Biochemist: A glutamine on one helix of the target, a bacterial DUF1330 domain-containing protein, meets both CDR1 and CDR3 of our starting nanobody.

The target is: MTAYLIVNYDVDNPELYGEYQQGAGPALKIGTDCKLLVLDGDSTQVEGEGAGKQTVVLEFESMEKAKEIYESGEYQAVVGKRHDATSKHFAVLVNGFG

The starting nanobody is: QVQLQESGGGLVQPGGSLRLSCAASGFTIERLFLYWVRQAPEKGLEWVSTIMGPRGNKYYKDSVKGRFTVSRDNAKNTLYLQMNSLKPEDAAQYYCATIGYEEGAKAYRGQGTQVTVSS

Structural biologist: That is target Gln21, numbering each chain sequentially rather than by an antibody scheme. All structures and binding outcomes here are computed, not measured.

Biochemist: Take p.Tyr35Arg, p.Met52Tyr, p.Asn57Thr and p.Tyr101Phe. Binder Tyr35 touches target Gly18 and hydrogen-bonds to Gln21. Binder Met52 meets target Val11, Asn57 grazes target Gly41, and Tyr101 contacts target Ile30, Leu36 and Leu39. Is the combination neutral?

Structural biologist: No, it's predicted to be beneficial, and all four changes carry forward. The pose shifts: Tyr52 lies against target Leu39 and hydrogen-bonds to Gln54, while Phe101 meets target Gln21, Ala24, Gly25 and Leu36. Arg35 and Thr57 only brush the target, but binder Arg55 gains a salt bridge to target Asp40. Better CDR2 contacts may contribute, though no change is isolated.

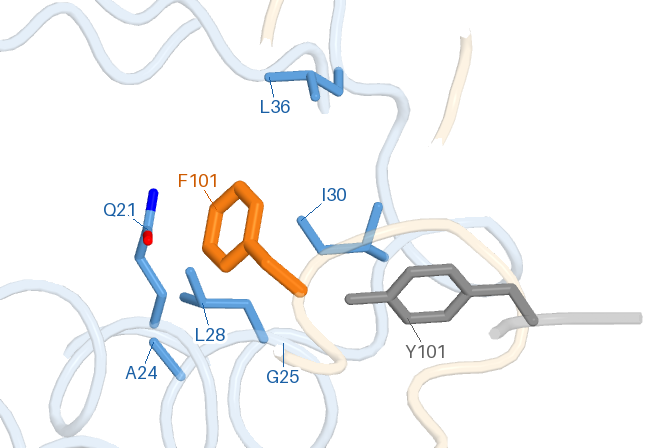
The p.Tyr101Phe change (old side chain gray, new orange) near target Gln21, Ile30 and Leu36 (blue), with the old binder laid onto the new pose. In every panel, a dashed line is a polar contact in that particular model; the text goes by what most predictions agree on, which may be fewer bonds.

Biochemist: Now p.Phe33Ile and p.Ala107Glu. Phe33 contacts target Gln21, Leu36 and Leu39; Ala107 grazes target Gln22. Does this variant bind more tightly than the best design so far?

Structural biologist: Yes, much more tightly in the prediction, so both changes stay. Ile33 retains target Gln21 and Leu39, while Glu107 rests against target Gln22 and hydrogen-bonds to it. A carboxylate suits that amide, and the smaller hydrophobe may fit better.

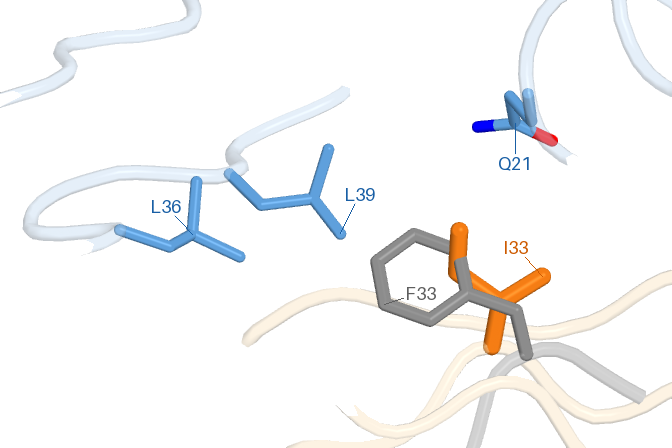
The p.Phe33Ile change beside target Gln21, Leu36 and Leu39.

Biochemist: Binder Phe101 now touches target Ile30 and Leu36. Ala105 sits against target Gly25 and Pro26, with a backbone hydrogen bond to Ile30. Should p.Phe101Ile with p.Ala105Val be avoided?

Structural biologist: Yes, predicted binding drops. Ile101 only skims the target and Val105 loses steady contact. Beta-branched side chains may fit this close approach poorly.

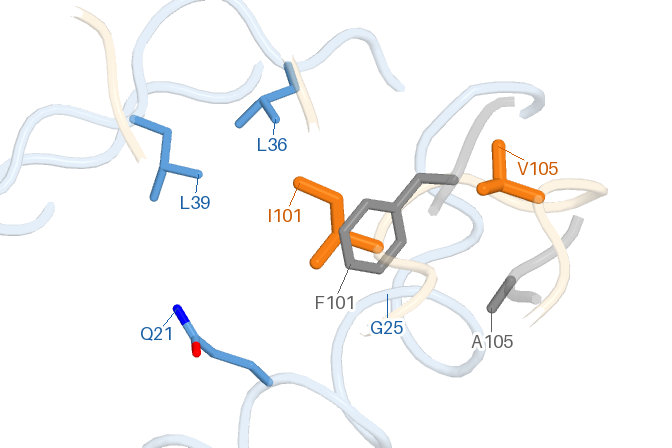
The p.Phe101Ile and p.Ala105Val changes near target Gly25 and Leu36, with the old binder laid onto the new pose.

Biochemist: Binder Gly104 and Ala105 hydrogen-bond to target Gly31 and Ile30, backbone to backbone. Is p.Gly104Glu with p.Ala105Phe a gain, a loss or neutral?

Structural biologist: A large predicted loss. Phe105 touches target Gly25 and Ile30, but both backbone bonds disappear. Larger side chains probably prevent the backbones from pairing.

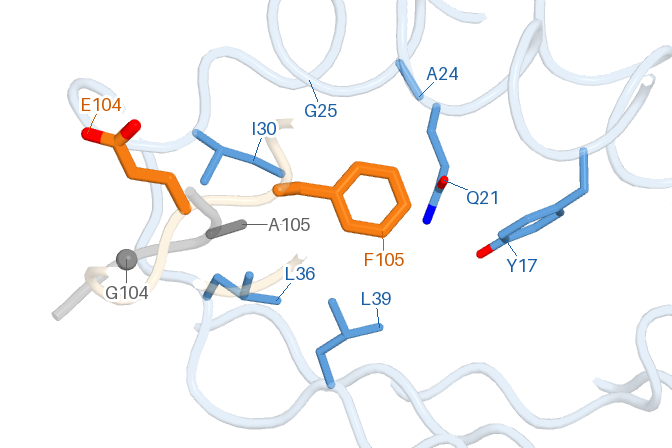
The p.Ala105Phe and p.Gly104Glu changes near target Gly25 and Ile30, with the old binder laid onto the new pose.

Biochemist: Would you expect p.Phe101Trp with p.Glu107Leu to destabilise the complex? Phe101 contacts target Ile30 and Leu36; Glu107 hydrogen-bonds to target Gln22.

Structural biologist: Probably, though the prediction leaves doubt. Trp101 keeps those contacts and bonds to target Gln21's backbone, but leucine cannot replace glutamate's hydrogen bond, which may outweigh that addition.

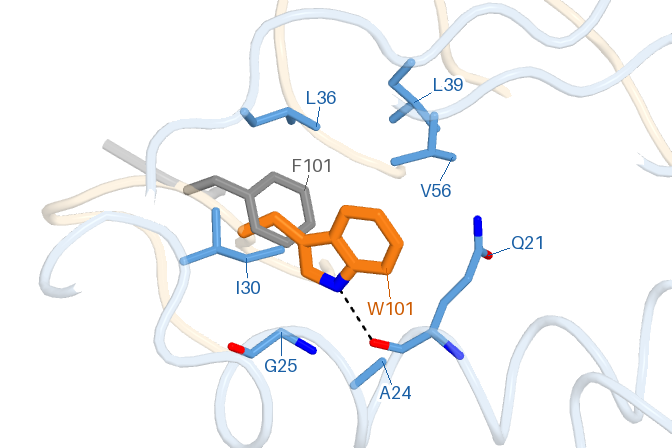
The p.Phe101Trp change beside target Gln21, Ile30 and Leu36.

Biochemist: Consider p.Ile33Met, p.Tyr52Ala, p.Tyr59Phe and p.Gly104Ala. Ile33 touches target Gln21 and Leu39, Tyr52 target Leu39 and Gln54, Tyr59 target Val11 and Pro14, and Gly104 target Gly31. Is this neutral?

Structural biologist: No, it's predicted to be highly detrimental, and no reliable binding arrangement emerges. Losing Tyr52's ring could matter, but there are no contacts to judge by.

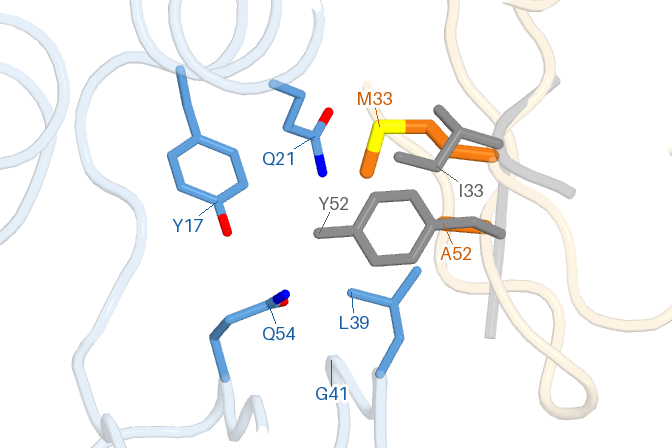
The p.Ile33Met and p.Tyr52Ala changes laid onto the earlier pose, near target Gln21, Leu39 and Gln54.

Biochemist: Next are p.Arg35Tyr, p.Arg55Gly, p.Phe101Tyr and p.Ala105Gly. Arg35 now hydrogen-bonds to target Gln22, Arg55 engages target Asp40 and Asp42, and Phe101 and Ala105 both meet target Ile30. Is binding tighter?

Structural biologist: No, modelled binding is far weaker. Tyr35 still bonds to target Gln22, and Tyr101 adds a backbone bond to target Gly31. Losing the salt bridge and alanine's packing may cost more.

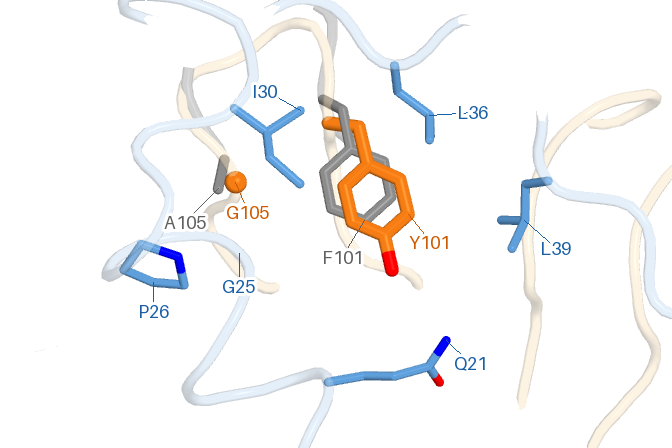
The p.Phe101Tyr and p.Ala105Gly changes near target Gly25, Pro26 and Ile30.

Biochemist: Binder Arg55 pairs with target Asp40, and Phe101 covers target Ile30 and Leu36. Should p.Arg55Phe with p.Phe101Arg be avoided?

Structural biologist: Yes, predicted binding falls sharply, with no dependable pose. Plausibly both are mismatched: a hydrophobe faces acids and a charge faces hydrophobes.

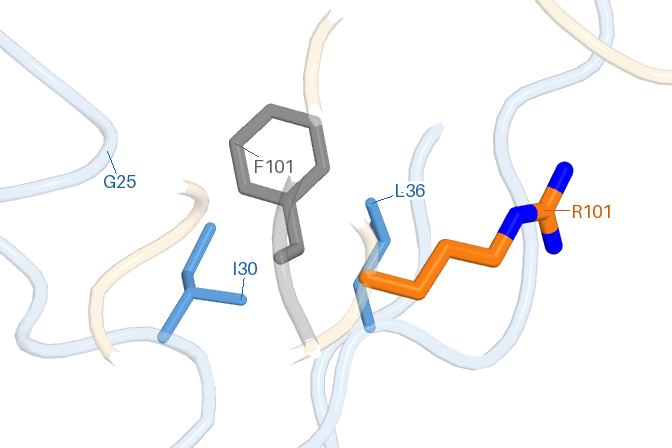
The p.Phe101Arg change near target Gly25, Ile30 and Leu36.

Biochemist: Ile33 touches target Gln21 and Leu39; Ala105 meets target Gly25, Pro26 and Ile30. How would you label p.Ile33Leu with p.Ala105Gly: gain, loss or neutral?

Structural biologist: A large computed loss. Leu33 loses target Leu39, and Gly105 merely brushes target Pro26. Isoleucine's shape, alanine's methyl or both seem important.

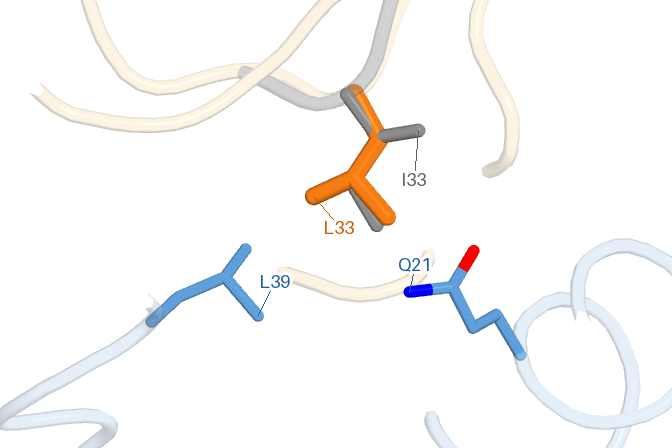
The p.Ile33Leu change beside target Gln21 and Leu39.

Biochemist: Thr57 touches target Gly41 and hydrogen-bonds to Asp42; Ile99 rests on target Gln21 and Gln22. Would p.Thr57Ser with p.Ile99Ala destabilise the complex?

Structural biologist: Yes, strong destabilisation is expected. Ser57 keeps the hydrogen bond without the packing, and Ala99 scarcely reaches target Gln22. Trimming these side chains probably loosens the fit.

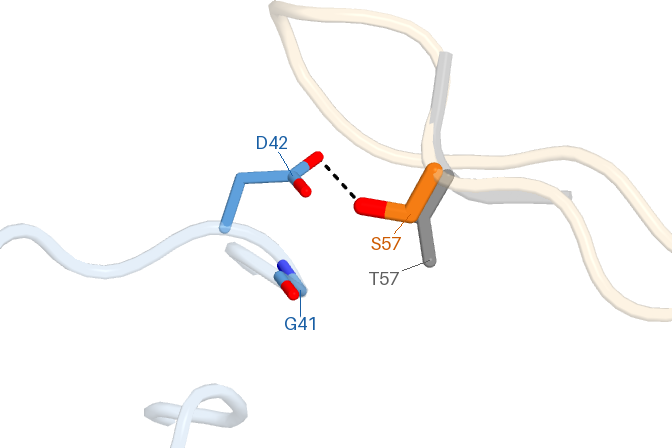
The p.Thr57Ser change beside target Gly41 and Asp42.

Biochemist: Take p.Ile33Leu, p.Arg55Tyr, p.Tyr59Arg and p.Phe101Ser. The old residues' target partners include Leu39, Asp40, Pro14 and Leu36, respectively. Is this neutral?

Structural biologist: No, it's computed to be very detrimental, and the binder cannot be placed with confidence. Removing a salt bridge and aromatic packing together is a plausible cause.

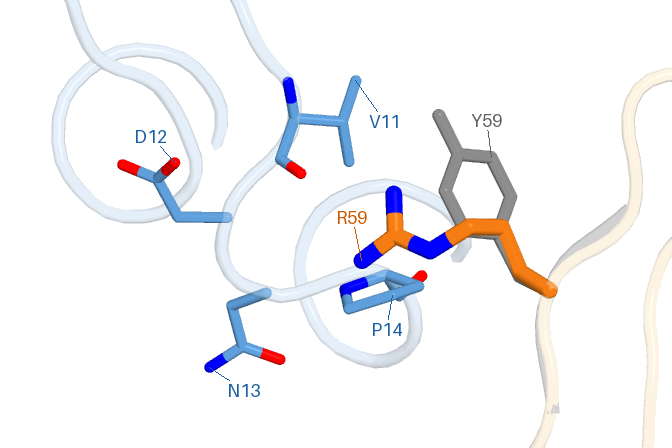
The p.Tyr59Arg change laid onto the earlier pose, near target Val11 and Pro14.

Biochemist: What about p.Arg55Gly, p.Thr57Ile, p.Phe101Tyr and p.Ala105Gly? Arg55 and Thr57 hold the target's Asp40 to Asp42 stretch, while Phe101 and Ala105 meet target Ile30. Does this bind more tightly?

Structural biologist: No, predicted binding is much weaker. Tyr101 again bonds to target Gly31's backbone, but Gly55 loses steady contact and Ile57 only packs against target Gly41. The lost polar contacts probably matter.

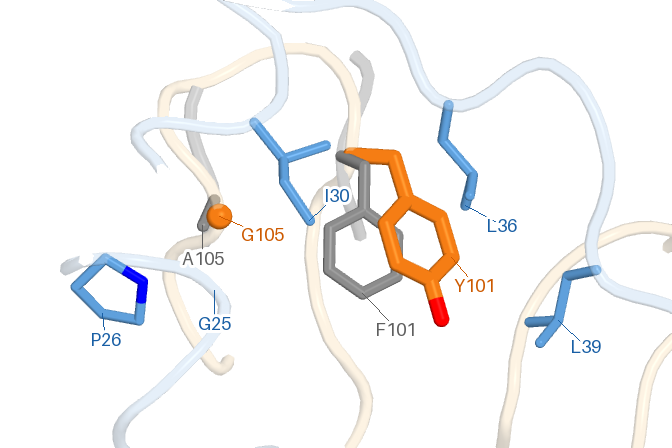
The p.Phe101Tyr and p.Ala105Gly changes near target Pro26, Ile30 and Leu36.

Biochemist: Arg35 hydrogen-bonds to target Gln22; Tyr59 covers target Val11 and Pro14. Should p.Arg35Tyr with p.Tyr59Met be avoided?

Structural biologist: Yes, modelled binding drops steeply. Met59 keeps both contacts, but neither Tyr35 nor binder Glu107 hydrogen-bonds to target Gln22. Arginine may help organise that polar cluster, although methionine could share the blame.

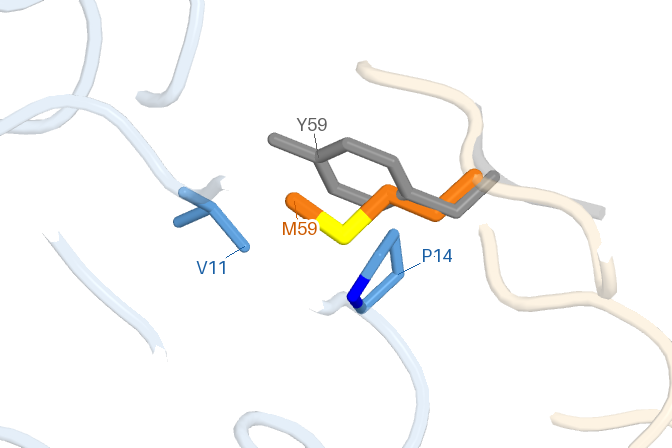
The p.Tyr59Met change beside target Val11 and Pro14.

Biochemist: Now p.Ile33Met, p.Tyr52Phe, p.Gly104Val and p.Ala105Ser. Ile33 and Tyr52 share target Leu39, Tyr52 hydrogen-bonds to target Gln54, and the other two pair with the target's backbone. Gain, loss or neutral?

Structural biologist: A large predicted loss. Phe52 still packs but loses its hydrogen bond, Met33 leaves target Leu39, and both backbone bonds vanish. Any of these could contribute.

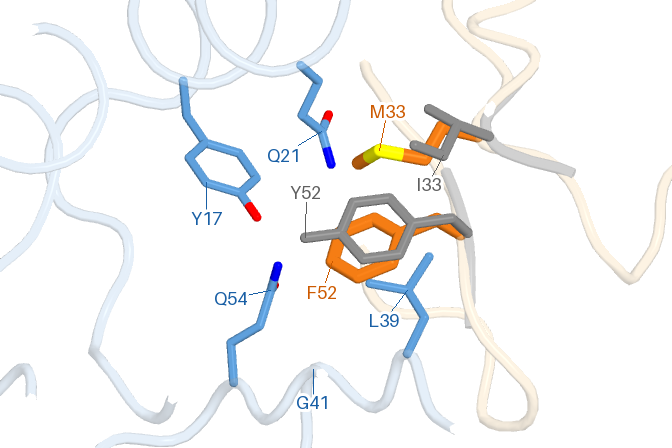
The p.Tyr52Phe and p.Ile33Met changes near target Gln21, Leu39 and Gln54.

Biochemist: Would p.Tyr52Leu, p.Thr57His, p.Tyr59Leu and p.Phe101Ser destabilise the complex? The old residues' target partners include Gln54, Asp42, Val11 and Ile30, respectively.

Structural biologist: Yes, severely in the prediction. No trustworthy pose remains, so blaming the three lost aromatic rings is only an inference.

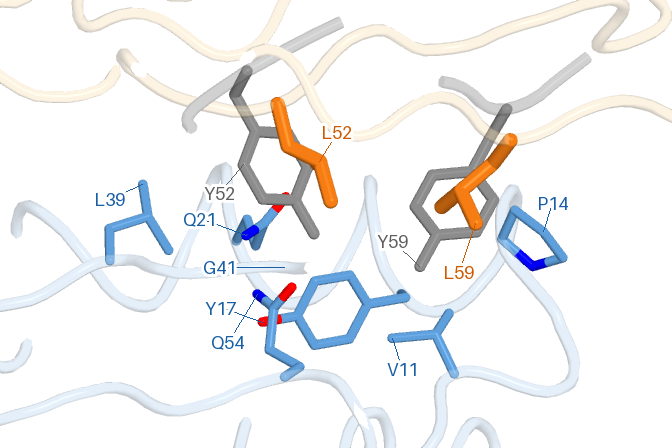
The p.Tyr52Leu and p.Tyr59Leu changes near target Val11, Pro14, Leu39 and Gln54.

Biochemist: Arg55 forms a salt bridge with target Asp40, and Gly104 bonds to target Gly31. Is p.Arg55Pro with p.Gly104Arg neutral?

Structural biologist: No, it's expected to be strongly detrimental. Pro55 only grazes target Asp40 and Arg104 finds no stable partner, probably loosening both CDR2 and CDR3.

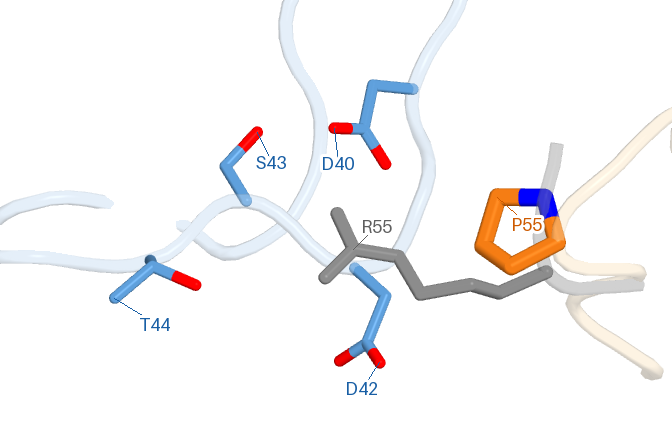
The p.Arg55Pro change near target Asp40 and Asp42.

Biochemist: Consider p.Tyr52Asn, p.Pro54Ile, p.Tyr59Leu and p.Ile99Thr. The old residues' target partners include Leu39, Asp40, Val11 and Gln21, respectively. Does this bind more tightly than the best design so far?

Structural biologist: No, computed binding is far weaker. Asn52 still hydrogen-bonds to target Gln54 and Thr99 keeps its contacts, but packing against target Leu39, Asp40 and Val11 thins. That hydrogen bond apparently cannot make up for it.

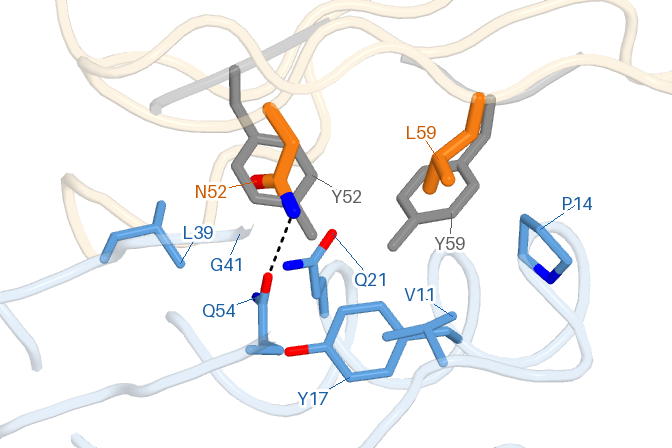
The p.Tyr52Asn and p.Tyr59Leu changes near target Val11, Pro14, Leu39 and Gln54.

Biochemist: Which design is best overall?

Structural biologist: The second variant, carrying p.Phe33Ile, p.Tyr35Arg, p.Met52Tyr, p.Asn57Thr, p.Tyr101Phe and p.Ala107Glu. It is predicted to bind far better than the start, with a confidently modelled interface.

Its sequence is: QVQLQESGGGLVQPGGSLRLSCAASGFTIERLILRWVRQAPEKGLEWVSTIYGPRGTKYYKDSVKGRFTVSRDNAKNTLYLQMNSLKPEDAAQYYCATIGFEEGAKEYRGQGTQVTVSS

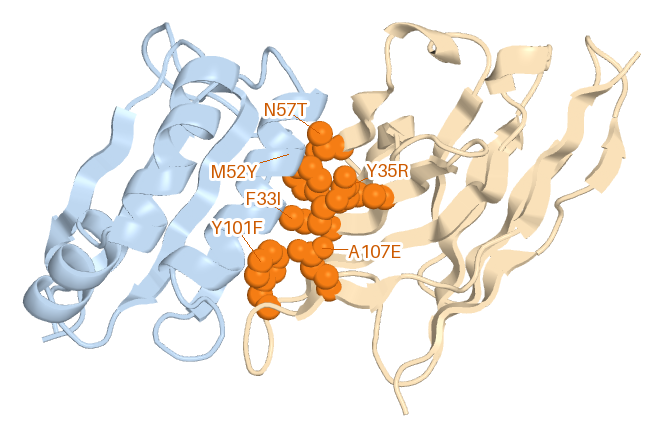
The final complex, target pale blue and binder pale orange, with side chains that differ from the start as orange spheres.

Biochemist: So what does this target want from a binder?

Structural biologist: Along the target's Gln21 and Gln22, the predictions favor packing from binder Ile33 and Ile99, and hydrogen bonds from binder Arg35 and Glu107. The target's acidic Asp40 to Asp42 stretch suits positive Arg55 and hydroxyl-bearing Thr57, with binder Pro54 alongside. Binder aromatics cover the hydrophobic patches: Tyr52 at target Leu39, Tyr59 at target Val11 and Pro14, and Phe101 at target Ile30 and Leu36. Small binder Gly104 and Ala105 appear to let the backbones pair. Framework Trp47 and Lys61 also meet target Glu15, but no variant tests them.

The predictions disfavor enlarging binder positions 104 and 105, removing Ala105's methyl or Arg55's charge, and trading the aromatics for smaller or charged residues. Since every variant combines changes, each single-position preference remains an inference.